A lone tyrosine, carried on a loop beside a β-strand and a short helix, marks the binding site on this radical SAM protein from Paenibacillaceae. The starting minibinder pairs its second strand with that target strand and lays its own helix against the neighbouring hydrophobic surface.

Target sequence: MNRFRVHEVCTYSRVNGPGVRAVVWTQGCSIGCKGCFNPSTHSSEQEGIEYNPIELGRTLGKLHVDGITVSGGEPLDQAVHVYDLVRAFREVNPGTALLFTGYTIEAIKKSPEKRRTLLQFDAILAGPYIDAATEIWKGKRLVKVTDRIPESALLPERRVEVIGNEESVYMTGFPTKSVLGMVDQHR

Starting binder: MINIVETELELKDANGEENIRILTYITDDPDAVEEEHLKLLGKMIRIFRSSPDMQVTVKGTRRFRQ

Every structure here, and every gain, loss or lack of change, is a computed estimate rather than a measurement. Mutations are always in the binder, and each variant is compared with the parent sequence, the best design up to that point.

I22->F changes a second-strand residue that rests against target V162. It is predicted to weaken binding, and no reliable complex emerges. With the strand seated this way, there is probably too little room for a ring.

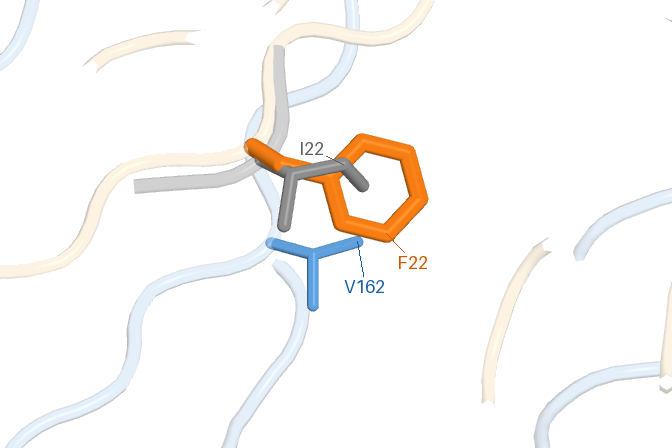
I22->F near target V162, with the old side chain gray, the new one orange and target residues blue. Here and below, any dashes link polar atoms that lie close in one sampled model; only those that persist from model to model count as bonds in the text.

E18->R comes together with I22->Q. Binder E18 hydrogen-bonds to target T176 and touches V179, while the isoleucine covers target V162. The pair is predicted to be deleterious, and the binder's placement becomes uncertain. Either lost hydrogen bonds or a buried polar amide could be responsible.

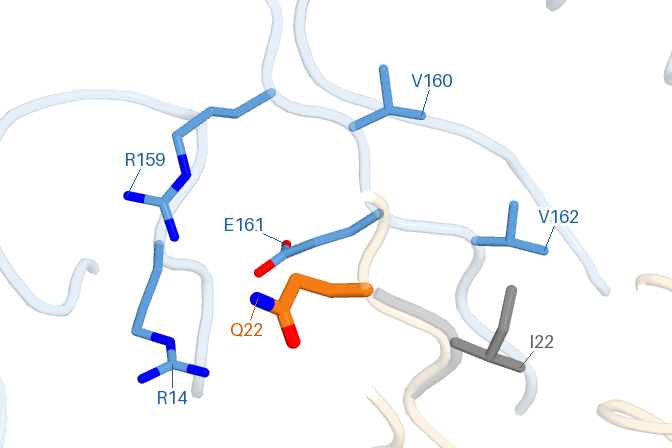
I22->Q, laid onto the parent pose, with target R14 and R159 through V162.

Further along the strand come L23->F and Y25->K. The leucine contacts target Y12 and I163; the tyrosine lies on target I163 and hydrogen-bonds to N165 and the V9 backbone. The result is a predicted loss, without a dependable pose. Both positions also pair backbones with the target, so disturbing either might loosen the shared sheet.

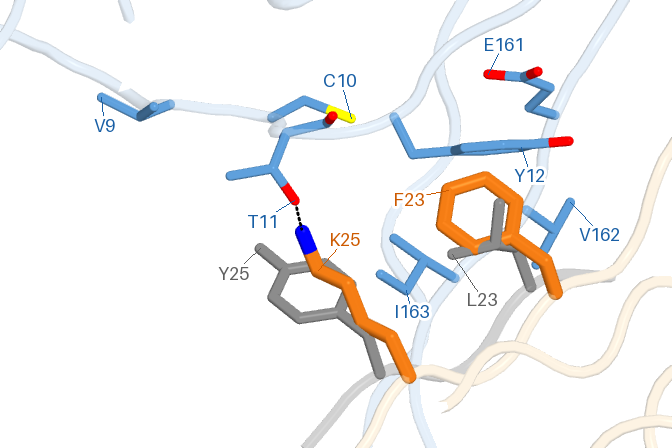
L23->F and Y25->K with target V9 through Y12 and E161 through I163.

Q66->M replaces the terminal glutamine, which hydrogen-bonds to the backbone of target H64. This is predicted to be neutral. Methionine settles against target Y12, L63 and H64, apparently an even trade of polar for nonpolar contact, and is not kept.

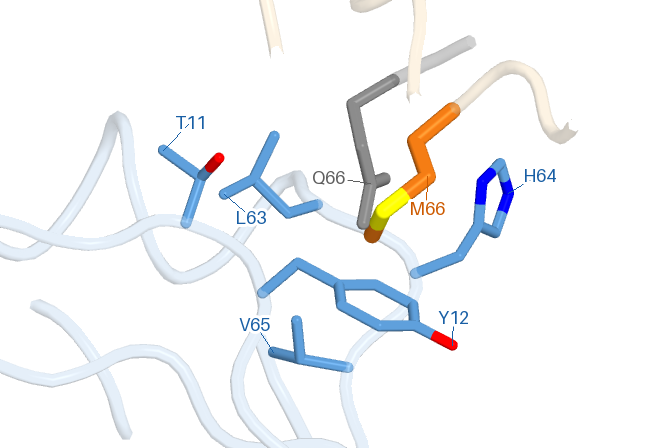
Q66->M among target T11, Y12 and L63 through V65.

E6->A and F64->Q alter a salt bridge to target R14 and an aromatic contact with target Y12, respectively. Predicted binding is essentially unchanged, so the parent sequence stays. Alanine makes no lasting contact, while glutamine still leans on the tyrosine. Unless the effects cancel, neither bridge nor ring seems essential.

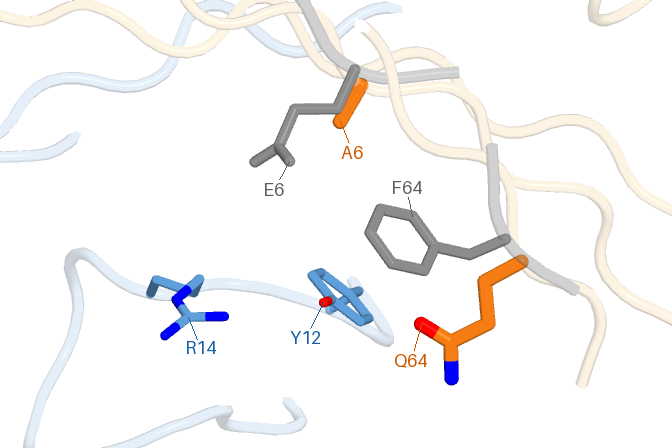
E6->A and F64->Q with target Y12 and R14.

R21->E reverses a charge lying close to target R14 and R159, and L40->E replaces a helix leucine seated on target V162 and V169. Together they are predicted to weaken binding, and the docking is unresolved. Burying a carboxylate plausibly costs more than relieving repulsion earns, though the two effects are not separated.

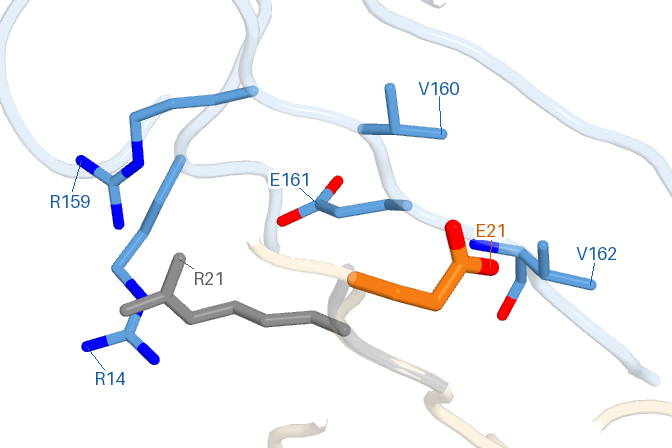
R21->E, superimposed on the parent pose, with target R14 and R159 through V162.

L40->Y changes that same leucine, against target V162 and V169, on its own. The mutation is predicted to be deleterious. No trustworthy pose remains, suggesting that these valines suit a compact aliphatic partner better than a large or polar one.

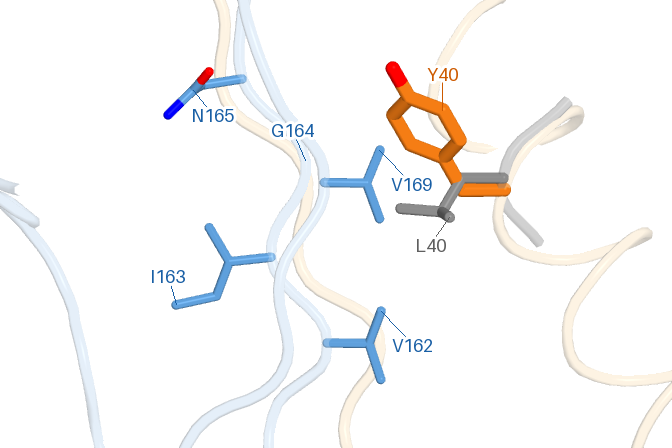
L40->Y beside target V162 through N165 and V169.

I22->M puts a flexible chain where isoleucine meets target V162. A loss is predicted, with no settled binding mode. Since methionine is also hydrophobic, isoleucine's branched shape or its preference for strands probably matters in this arrangement.

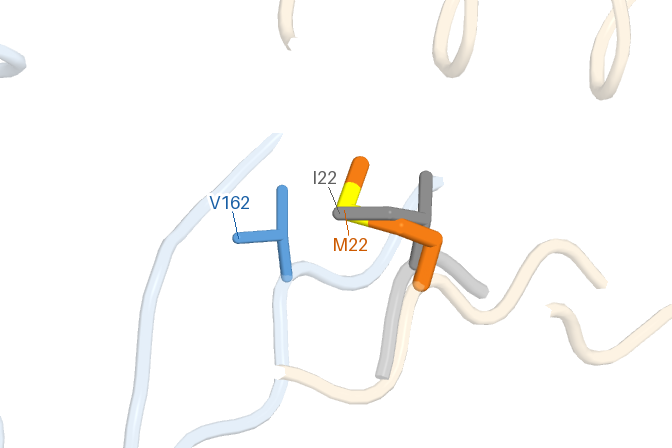
I22->M next to target V162.

M44->L and Q66->R change a helix contact with target V162 and the hydrogen bond to the target H64 backbone. The variant is predicted to weaken binding. Its geometry is too uncertain to assign blame, although leucine may fail to reproduce methionine's reach.

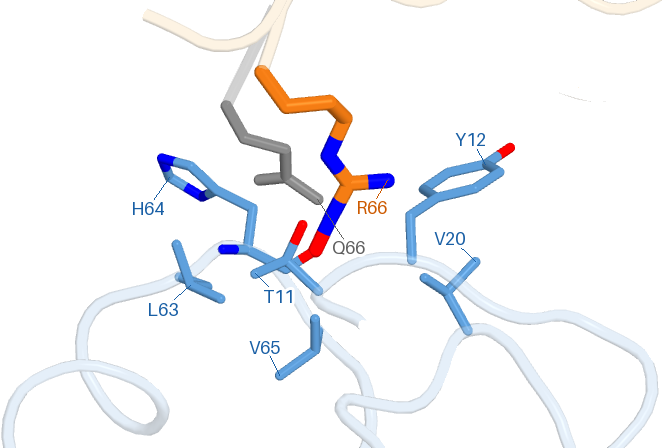
Q66->R with target T11, Y12, V20 and L63 through V65.

T27->D alters a residue whose backbone hydrogen-bonds to target E166. It brings a predicted loss and a poorly defined complex. Giving up a strand-favoring threonine may hurt, and placing an acid beside a glutamate could add to the cost.

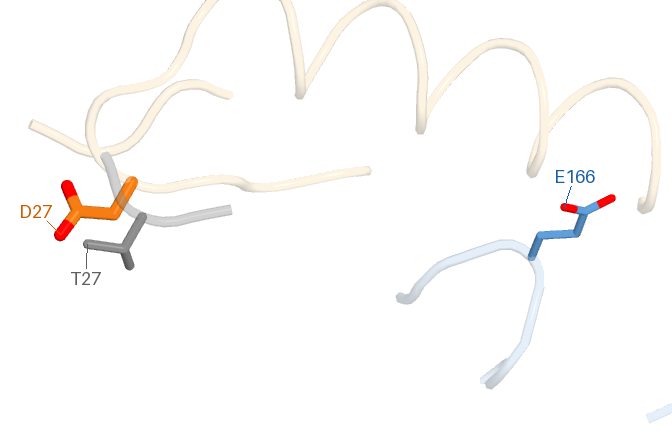
T27->D beside target E166.

F64->I exchanges the ring lying on target Y12 for a branched aliphatic chain. This is predicted to strengthen binding, and the variant becomes the parent sequence. Isoleucine keeps the contact, while binder R62 gains a hydrogen bond to target Y12 and binder Q66 gains one to the target T11 backbone. Binder E6 loses its salt bridge, and binder L40 leaves target V162. The smaller side chain may let the third strand sit better against the loop.

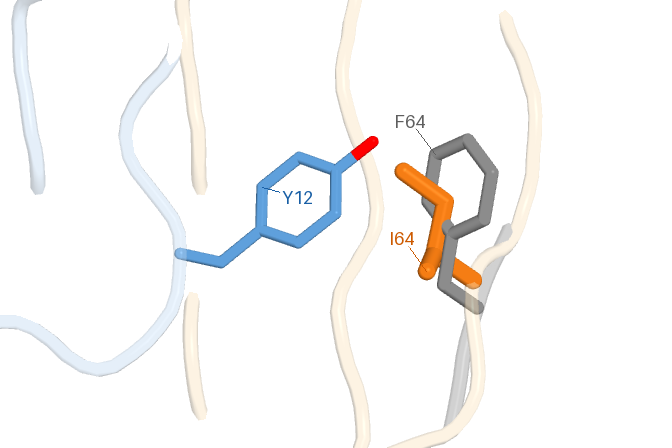
F64->I against target Y12.

On this background, L23->Y and I26->L replace a leucine touching target Y12 and E161 and an isoleucine touching target E166. The combination is predicted to be deleterious and cannot be placed with confidence. Both variants with an aromatic at binder position 23 fare poorly, hinting at crowding, but neither isolates it.

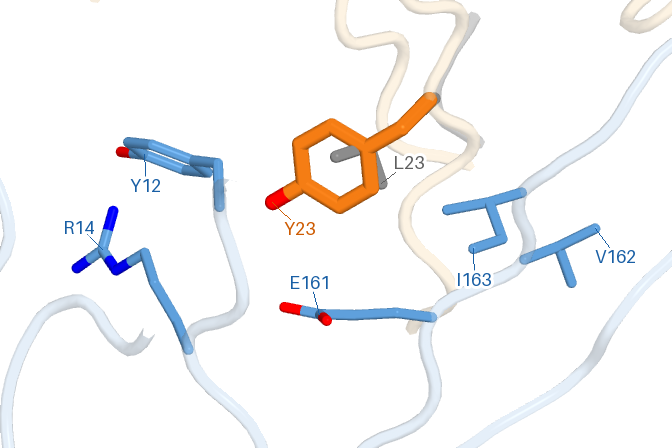
L23->Y with target Y12, R14 and E161 through I163.

T27->R offers a positive charge where the threonine backbone binds target E166. It is predicted to weaken binding. Arginine finds no stable partner, although binder L23 regains contact with target I163. With both charges disfavored, threonine's contribution is likely one of backbone geometry.

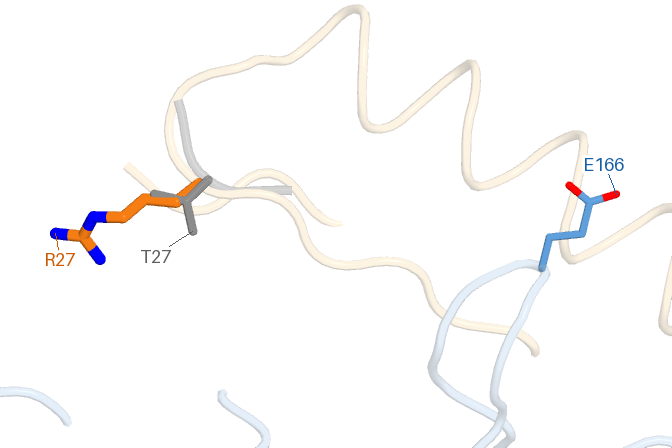
T27->R beside target E166.

E18->H replaces the glutamate that hydrogen-bonds to target T176 and touches V179. The predicted effect is neutral, and the mutation is not carried forward. Histidine retains only packing against target T176, but a new backbone hydrogen bond between binder N19 and target V160 may compensate.

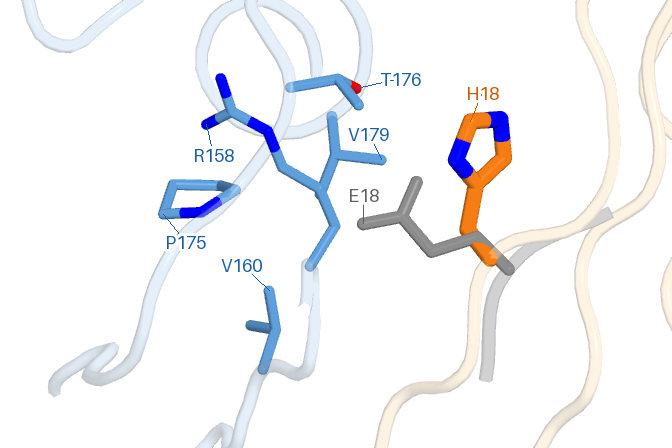
E18->H among target R158, V160, P175, T176 and V179.

R21->M removes an arginine that lies against target E161 and the like-charged R14, its backbone paired with target V160 and V162. The predicted gain is large, and this becomes the parent sequence. The pose shifts: methionine packs against those two valines, while binder I22 takes over the backbone pairing and now faces target R14 and E161. In effect, the strand slips by one residue.

Binder E6 recovers its salt bridge, binder L11 reaches target V179, and binder D13 hydrogen-bonds to target S178. Meanwhile, binder E18 and I20 give up contacts with target T176 and V160, respectively. Relieved repulsion and a buried methionine probably favor the new register together.

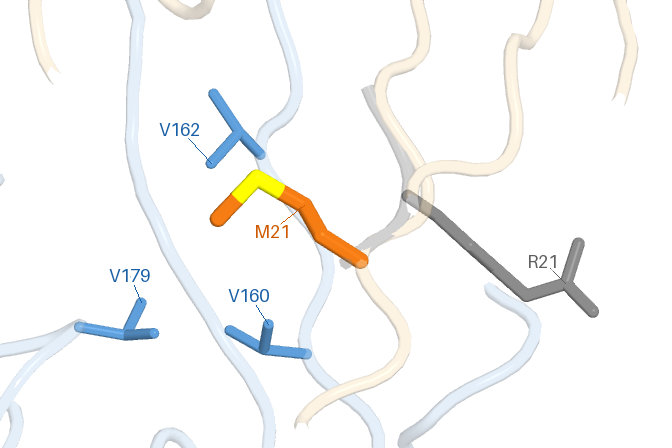
R21->M with target V160, V162 and V179, the old binder laid onto the new pose.

E6->R reverses the charge in the restored bridge to target R14. The outcome is a predicted loss. Arginine bridges to target E161 and hydrogen-bonds to the Y12 backbone, and binder T24 also engages target E161. However, the new charge sits against target R14, and binder I22, L40 and M44 lose packing on target R14, V169 and V162, respectively. Repulsion and poorer packing seem to outweigh the added polar bonds.

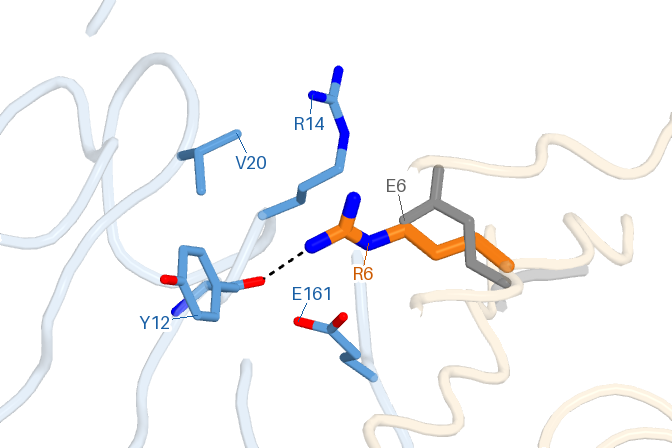
E6->R with target Y12, R14, V20 and E161.

F48->P changes the helix residue that covers target V179, M182 and V183. It is predicted to be strongly deleterious, leaving no credible pose. Proline removes a broad hydrophobic surface and, lacking an amide hydrogen, probably distorts the helix too.

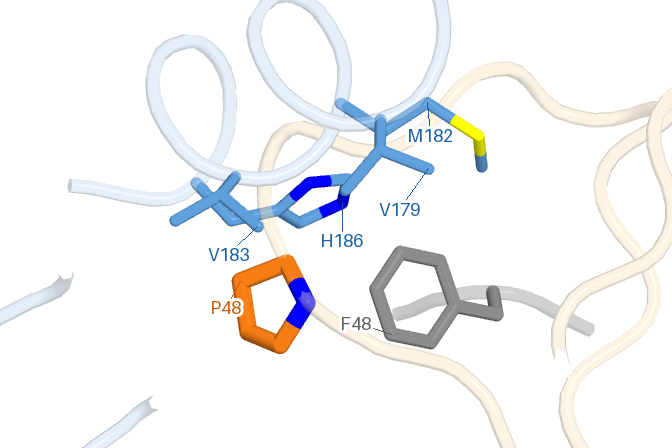
F48->P, laid onto the parent pose, with target V179, M182, V183 and H186.

I22->F is now combined with L23->V. In the current parent sequence, the isoleucine lies on target R14 and E161, and the leucine on target V162. The pair is predicted to be beneficial and is kept. Phenylalanine preserves the backbone pairing and spreads across target R14, V15, R159 and E161, while valine only grazes target V162. The shifted register may give the ring room it previously lacked, though the credit cannot be divided between the mutations.

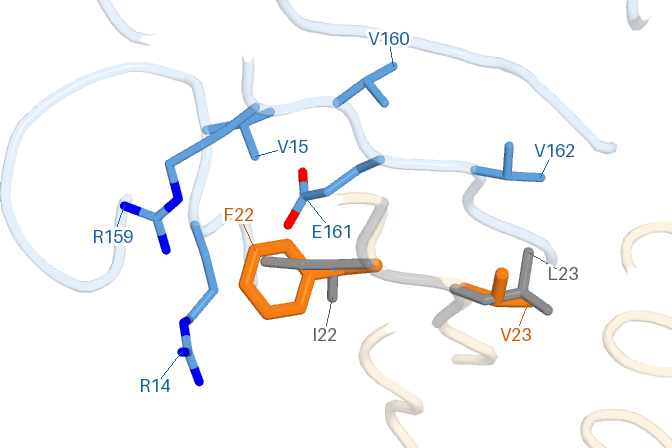
I22->F and L23->V with target R14, V15 and R159 through V162.

That variant is the best overall. It carries R21->M, I22->F, L23->V and F64->I, with a confidently modelled interface and a large predicted gain over the start.

Final binder: MINIVETELELKDANGEENIMFVTYITDDPDAVEEEHLKLLGKMIRIFRSSPDMQVTVKGTRRIRQ

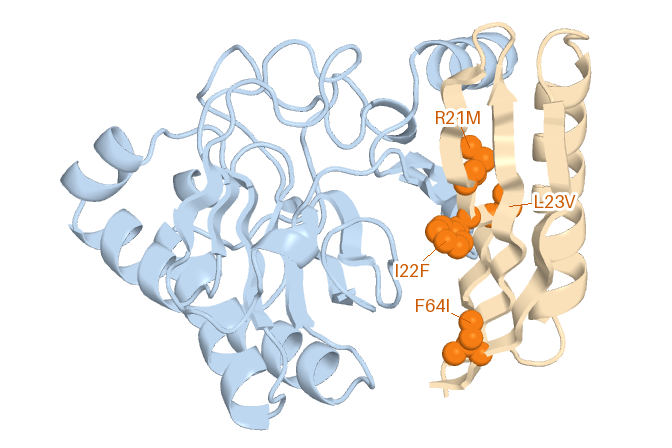
The final complex, with the target pale blue, the binder pale orange and side chains that differ from the start as orange spheres.

The predictions favor a binder whose strand pairs along target R158 to G164, with side chains matched to each face of the sheet. Above all, they favor methionine over arginine at binder position 21, facing target V160 and V162. In that register, phenylalanine at 22, accompanied by valine at 23, can lie across the long side chains of target R14, R159 and E161. Elsewhere on the binder, they favor isoleucine at 64 against target Y12, threonine at 27 beside target E166, and a hydrophobic helix face, with L40 and M44 on the target strand and F48 on the target helix.

They disfavor positive charge beside target R14, either charge at binder position 27, bulky or charged replacements at 40, and proline at 48. Because the strand can slip, each side chain is best chosen after checking which way it points.